Designing a minibinder against a YdhG-like protein

The binder covers a patch of strands, loops and a little helix on a YdhG-like domain-containing protein from Chloroflexota. Tyrosines lie there among positively charged lysines and arginines. All structures and binding outcomes here are predictions from computed models of the complex, with nothing measured.

Target sequence: MTAIDDYLTTVEPSKRKELDRIRALAKQTVPDAEEAIVYGMPTLKYRNKPLLGFAARKNHIGIYPYSGQVIETLQDQLQDYSSSKGAIRIPLDRPISEEMLQQIIHLRLLQITHS

Starting binder, 94 residues: SLSPETRANLKTALAEEIEKAKKEGDPALSVLSAMTADKLLELGSLKGAFQVLKAKTKKYLKDNGIKKTKDEEFDLTMGVMNVLSEFVPGIHDH

In silico complex, binder last:
């Protein structure tokens, strides 16, 4: 049982289901990613650097690439979501697509591997 | 550890980005504009940088009469951290 599993037990079912989906897709994309809690939220790490954070929020799921550049690069594709330099905010009735999540992860992974 | 020349160059680049941000009104960069480049670089090497910047963000919002939810404060703090990570790449690695 991981620290992310512990976090998910505190989350209401609809948000828990979506966070589990995001976790599964991210680990399929980067199988070597390690689970952690960073800044109090579920985070996948690669080479000991944070790859992707994902958390339950009051009215949405928060996606945290740990990079403002990743969010800026994808700004046009993210127009239908609220975003800032720190976060992408995903309403529960418009879940993030597998393709969008993979784009976010790929850009962040490139930063980690080319740093 | 950074050479003195590299640190000075990062300090200059960070200061220039802060000045640009003042013109653009970006909330994350506005929080950073309340601090010197030297202080920001020192924070980037600290394990507790997130908690310090969270407190600075909260103070900035209060001082400017800006009301934000806890979720929005977290996201703004992450934005501040993400901007700093461009100058101190390991800031999130602690």
């Amino acid at each position: 049982m991981t620290a992310i599993d512990d976090y998910l037990t505190t989350v209401e079912p609809s948000k828990r289901k979506e966070l589990d989906r995001i976790r599964a897709l991210a680990k399929q994309t980067v199988p070597d990613a390690e689970e952690a809690i960073v800044y109090g939220m579920p985070t996948l790490k690669y080479r000991n650097k944070p790859l992707l954070g994902f958390a339950a929020r009051k009215n949405h799921i928060g996606i945290y690439p740990y990079s403002g550049q990743v969010i800026e690069t994808l700004q046009d594709q993210l127009q239908d979501y609220s975003s800032s330099k720190g976060a992408i905010r995903i309403p529960l009735d418009r879940p993030i697509s597998e393709e969008m999540l993979q784009q976010i992860i790929h850009l962040r992974l490139l930063q980690i591997t080319h740093s | 550890s950074l050479s003195p020349e590299t640190r000075a160059n990062l300090k200059t680049a960070l200061a220039e980005e802060i000045e640009k941000a003042k013109k653009e009104g970006d909330p994350a960069l506005s929080v950073l504009s309340a601090m010197t480049a030297d202080k920001l670089l020192e924070l980037g090497s600290l394990k507790g940088a997130f908690q310090v910047l969270k407190a600075k963000t909260k103070k900035y919002l209060k001082d400017n009469g800006i009301k934000k939810t806890k979720d929005e404060e977290f996201d703004l703090t992450m934005g501040v951290m993400n901007v700093l990570s461009e100058f101190v790449p390991g800031i999130h690695d602690h």

The binder meets this surface mainly through its fourth helix and the tail that follows. Each trial makes its swaps in the best design so far and is compared with that design.

1. Problem: Should F50I, S85N and H92D be considered a gain-of-binding combination? Solution: No, it is predicted to lose binding, and the starting design stays. Binder I50, in helix 3, touches target Y39 as F50 did, while N85 loses the faint contact S85 had with target Y66. In the tail, H92 hydrogen-bonds to target Y39 and rests against Y39, P50 and Y66. D92 keeps only a backbone hydrogen bond to Y39 and contact with P50, so losing a ring among the tyrosines may contribute.

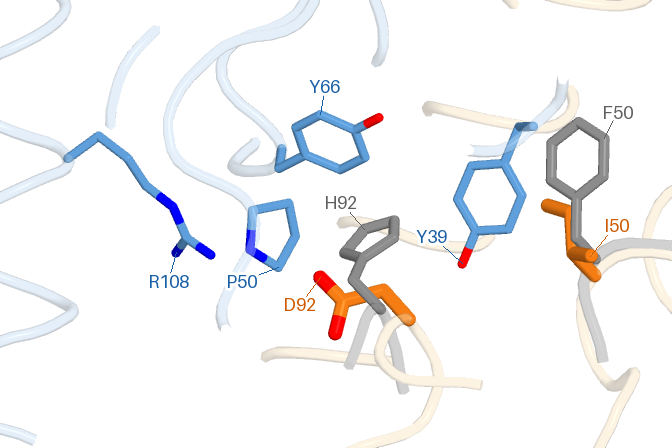
H92D and F50I near target Y39, P50 and Y66, with old side chains gray, new ones orange and target residues blue. These views use one predicted model apiece and draw its polar contacts as dashes; the text follows the consensus of the predictions, so the two can differ.

2. Problem: Do D26L, D75Y and M78Q strengthen the binder's hold on the target? Solution: No, predicted binding gets much weaker. In helix 4, binder D75 forms a salt bridge with target R89 and a hydrogen bond to Y64, while M78 lies against target Y39, Y64, Y66 and G86. The variant docks differently: Y75 leaves R89 for the tyrosines, polar Q78 only grazes the surface, and loop residue 26 moves from target K85 to Y39. The swaps are dropped.

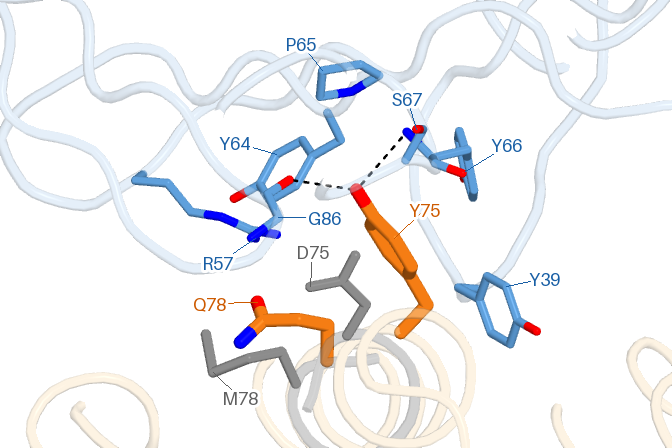
D75Y and M78Q near target Y39, Y64 and Y66, with the old binder laid onto the new pose.

3. Problem: Would D75M, M78I and H92F leave the binder binding any differently? Solution: Yes, far more weakly in the prediction, and none is kept. No reliable binding arrangement emerges, so the new contacts are unknown. Methionine cannot supply binder D75's charge opposite target R89, and branched isoleucine has less reach than M78, but the effects cannot be separated.

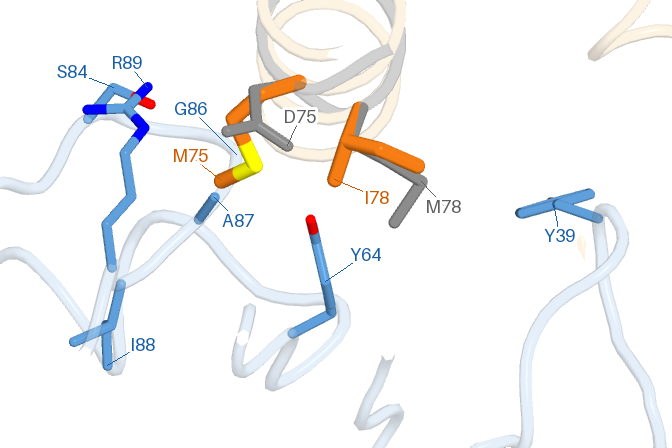
D75M and M78I near target Y39, Y64 and R89, with the variant laid onto the earlier design's pose.

4. Problem: Does the D75E, M78G variant bind more tightly than the best design so far? Solution: No, it is modelled as much looser and is set aside. Binder E75 keeps the salt bridge to target R89 but loses Y64. G78, with no side chain, gives up the target tyrosines and only brushes G86. Binder D71 gains a salt bridge to target R57, yet charge pairing apparently cannot make up for the lost contacts.

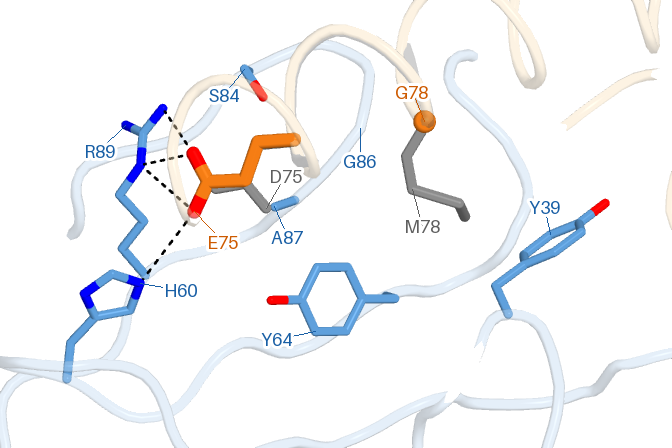
D75E and M78G near target Y39, Y64 and R89.

5. Problem: Does the D75L, E86K variant represent an improvement in binding? Solution: No, it is a large predicted regression and goes no further. The model cannot place the binder with confidence. Both swaps remove an acid from helix 4, D75 facing target R89 and E86 touching target Q69, which plausibly suits this positive surface poorly.

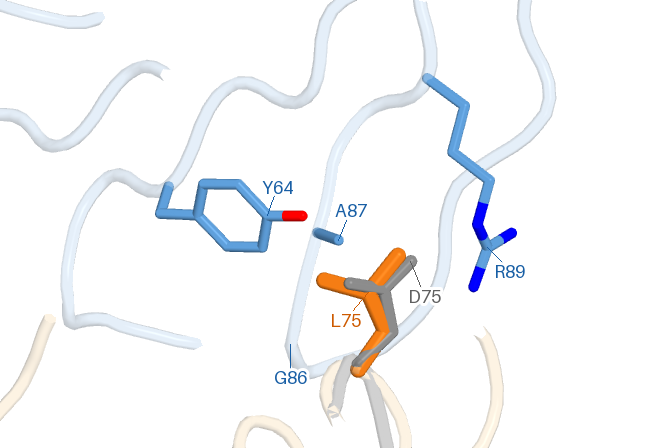
D75L near target Y64 and R89, with the variant laid onto the earlier design's pose.

6. Problem: Suppose D75T and E86Q were introduced. What would happen to binding? Solution: It would be expected to weaken greatly, so the starting design remains. Again the binder's placement is uncertain. Threonine and glutamine can form hydrogen bonds but carry no charge, suggesting that polarity alone cannot replace this pair of acids.

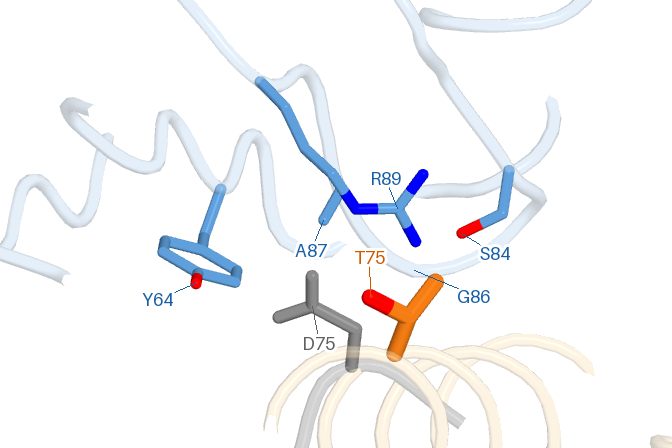
D75T near target Y64 and R89, with the variant laid onto the earlier design's pose.

7. Problem: Should I18A with V31T be considered a gain-of-binding variant? Solution: Yes, it gains predicted binding and becomes the best design so far. Neither binder position, in helices 1 and 2, touches the target steadily before or after. Elsewhere, binder E86 gains a salt bridge to target K85, while binder D26 loses contact with that lysine. The smaller or more polar side chains may let the helices settle differently, though any such effect is indirect.

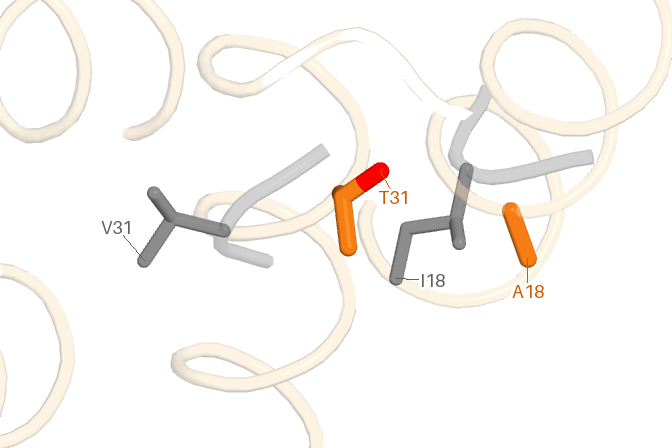
I18A and V31T, with the old binder laid onto the new pose and no target residue close enough to draw.

8. Problem: Do D26N and M35L strengthen the binder's grip? Solution: No, the computed grip gets much weaker, and both are discarded. Neither the binder's loop position 26 nor position 35 in helix 2 has lasting target contact, old or new. A salt bridge appears between binder K20 and target E72, but the contacts do not explain the loss.

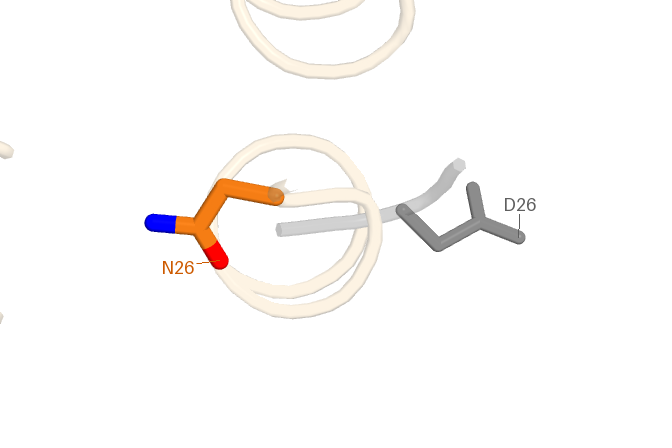
D26N, with the old binder laid onto the new pose and no target residue close enough to draw.

9. Problem: Would G79A and H92F make the binder bind any differently? Solution: No, predicted binding is essentially unchanged, and neither is adopted. Binder F92 lies against target Y39, P50 and Y66 as histidine did, without the hydrogen bond, so a ring may be largely sufficient. In helix 4, A79 rests on target K85, which G79 only skimmed. Binder N82 gains a hydrogen bond to the target S67 backbone, but binder V83 and E86 lose their hold on K85.

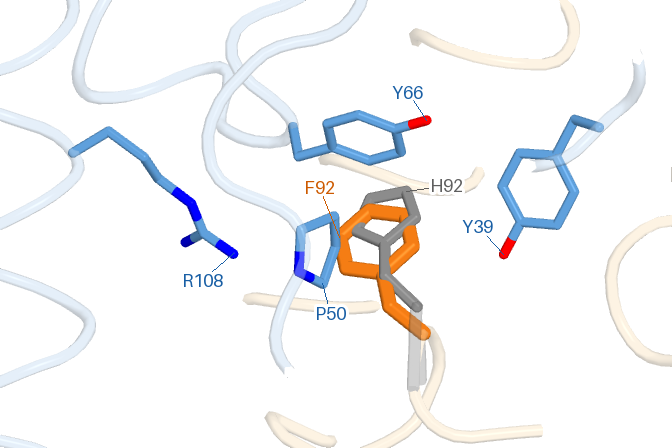
H92F near target Y39, P50 and Y66.

10. Problem: Does the E16V, A18I, L53A variant bind more tightly? Solution: No, it is predicted to bind about as tightly and is not kept. These binder positions, in helices 1 and 3, make no steady contact with the target in either form. Restoring I18 brings no evident net cost here, though the accompanying swaps could mask one.

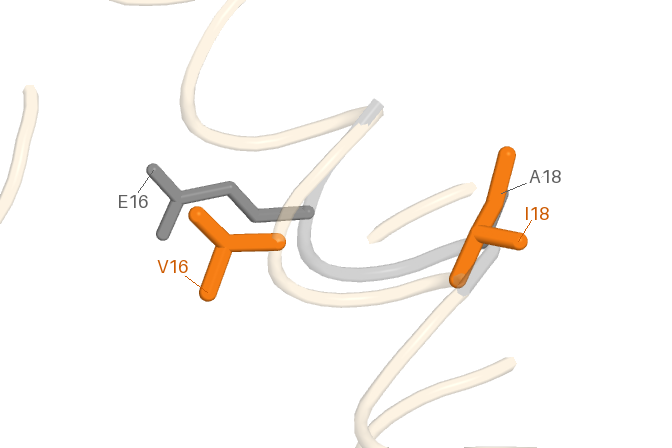
E16V and A18I, with no target residue close enough to draw.

11. Problem: Does G79Y with H92I represent an improvement? Solution: No, the model shows a large regression, and the pair is rejected. Binder I92 keeps target Y39 and P50 but misses Y66. Bulky Y79 presses on target K85, which gains a salt bridge to binder D26 and loses binder L29. Binder D75 packs less against target R89, and M78 leaves target G86, suggesting that the tyrosine may nudge helix 4 out of place.

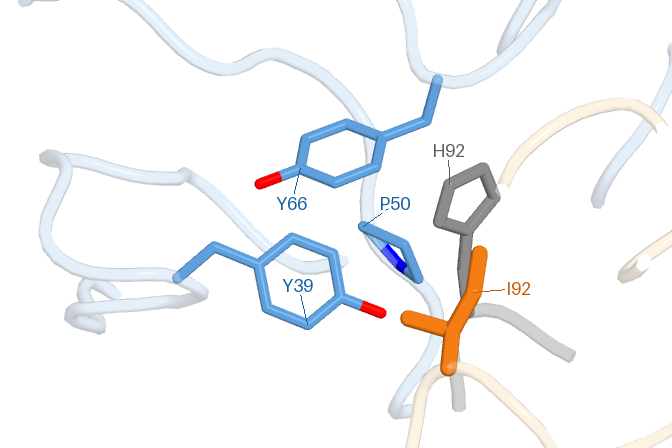
H92I near target Y39, P50 and Y66.

12. Problem: Suppose E17Q, G25P and L53A were introduced. What would happen to binding? Solution: It is predicted to improve, and this becomes the best design so far. The binder positions, in helix 1, a loop and helix 3, have no steady target contact before or after. Binder N82 gains a hydrogen bond to the target S67 backbone, although that bond also appeared in trial 9 without a net gain. Proline may stiffen the loop, but no single swap can be credited.

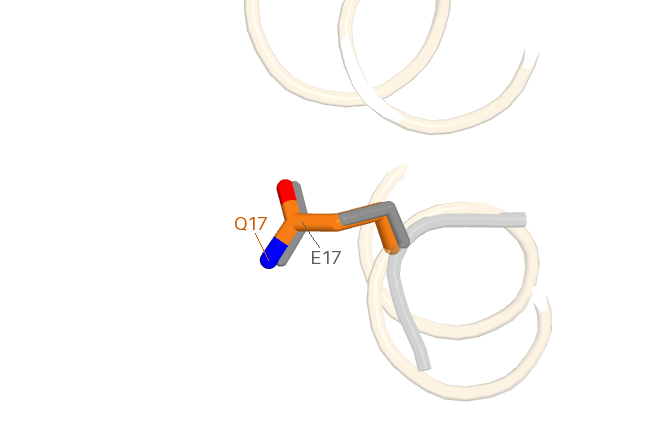
E17Q, with no target residue close enough to draw.

13. Problem: Should F50V, D75Y and I91W be considered a gain-of-binding combination? Solution: No, it loses a great deal of predicted binding and is dropped. The binder sits differently, with V50 and tail residue W91 both off target Y39, which F50 touched and I91 grazed. Binder Y75 lies among the target tyrosines and hydrogen-bonds to the backbone of Y66, S67 and G86. As in trial 2, its new contacts come at the expense of the R89 salt bridge.

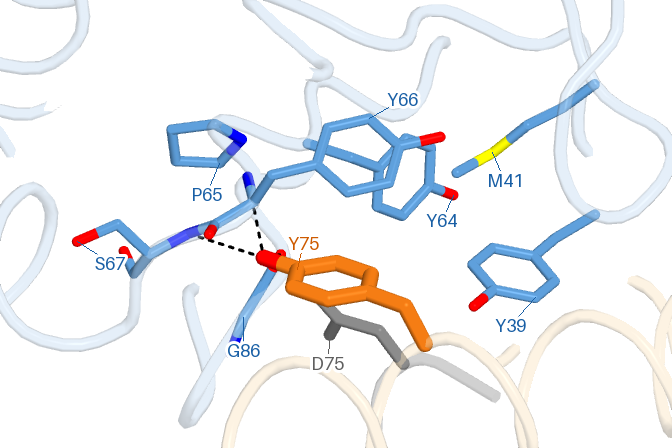
D75Y near target Y39, Y64 and Y66, with the old binder laid onto the new pose.

14. Problem: Do A18K, D26N and D71E strengthen the hold on the target? Solution: No, predicted binding stays roughly where it was, and none is carried forward. In helix 4, binder E71 preserves D71's contact with target R57 and hydrogen bond to the K58 backbone. It adds packing against K58, while binder F74 loses target R57. Binder positions 18 and 26 remain off the interface. D26N is tolerated here, hinting that M35L or the different background mattered in trial 8.

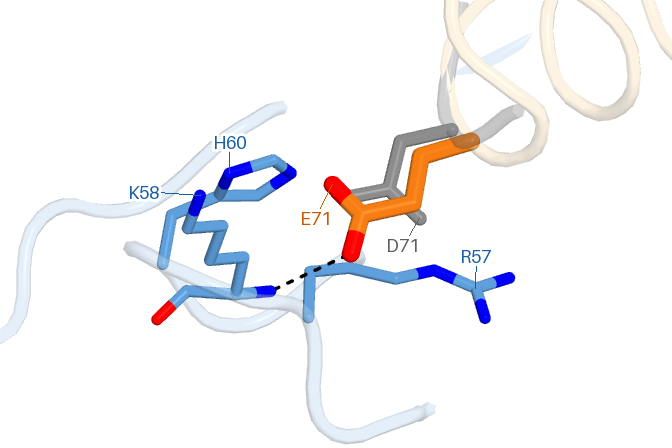
D71E near target R57, K58 and H60.

15. Problem: Would D75Y, M81I and N82Y leave the binder binding any differently? Solution: Yes, it is expected to bind far more weakly, so they are left out. No dependable complex emerges. Binder M81 only brushed target Y39, but D75 paired with target R89 and N82 hydrogen-bonded to the target S67 and K85 backbone. Replacing both small polar residues with large rings probably disrupts that fit.

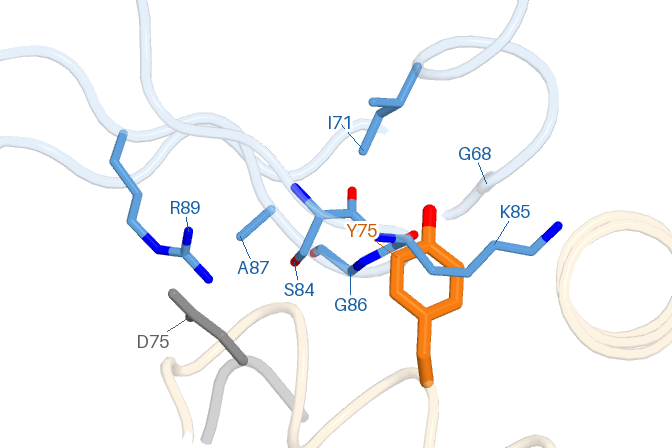
D75Y near target G86, A87 and R89, with the variant laid onto the earlier design's pose.

16. Problem: Does the D71Y, N82F variant bind more tightly? Solution: No, much less tightly in the model, and it is not retained. Binder Y71 loses target R57 and K58. F82 spreads over target Y64, P65, Y66, S67 and G86 but cannot make asparagine's side-chain hydrogen bonds. Binder E72 picks up target R57 and M78 picks up M41, while F74, D75 and M78 lose packing on target Y39, R89 and G86, respectively. The added bulk seems a poor exchange for polar anchoring.

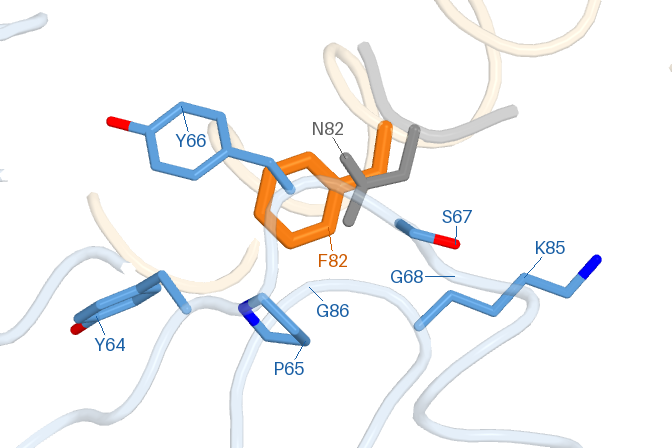
N82F near target Y64, P65, Y66 and S67.

17. Problem: Does the G79V, H92F, D93R variant represent an improvement? Solution: No, it is a predicted regression, and the best design so far stands. Binder F92 keeps histidine's packing partners, but R93 replaces a salt bridge to target K49 with a nearby like charge. V79 presses on target K85 and G86, while binder L29, D75 and N82 each give up some contact and M78 gains target M41. Since H92F was tolerated in trial 9, repulsion or crowding from the other swaps is the likelier cause.

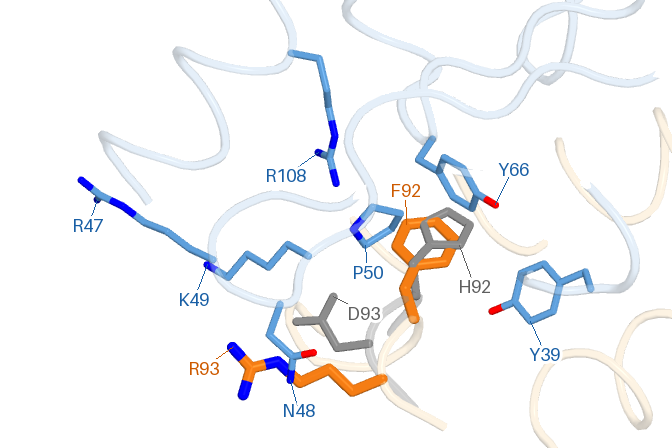
H92F and D93R near target Y39, K49, P50 and Y66.

The best design overall comes from trial 12 and carries E17Q, I18A, G25P, V31T and L53A. It is predicted to bind far better than the start, with a confidently modelled interface, although none of these residues steadily touches the target.

Final binder: SLSPETRANLKTALAEQAEKAKKEPDPALSTLSAMTADKLLELGSLKGAFQVAKAKTKKYLKDNGIKKTKDEEFDLTMGVMNVLSEFVPGIHDH

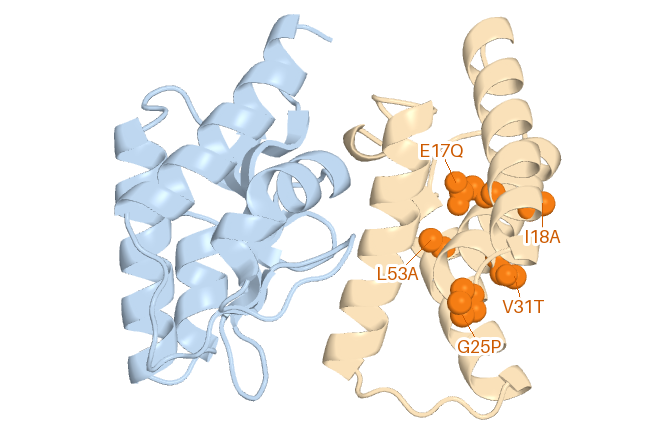
The final complex, with the target pale blue, the binder pale orange and side chains that differ from the start as orange spheres.

What does this target want? The predictions favor hydrophobic side chains over its tyrosines and acids toward its positive residues. Binder F50, F74 and M78 cover the surface around target Y39, with the latter two reaching Y64, and a histidine or phenylalanine ring at binder 92 suits target Y39, P50 and Y66. Aspartate is favored at binder 75, facing target R89 and Y64: every variant replacing it fares far worse, though each also carries other swaps. The models also favor either acid at binder 71 beside target R57 and K58, E86 opposite target K85, D93 opposite target K49, and N82 for hydrogen bonds to the target backbone. Binder L29 and V83 add packing on target K85.

The predictions argue against large rings at binder 71, 75, 79 or 82, against giving up methionine at 78, and against positive charge at 86 or 93. They favor preserving this interface while adjusting the helices and loop behind it, with each adjustment checked, since changes there can also weaken predicted binding.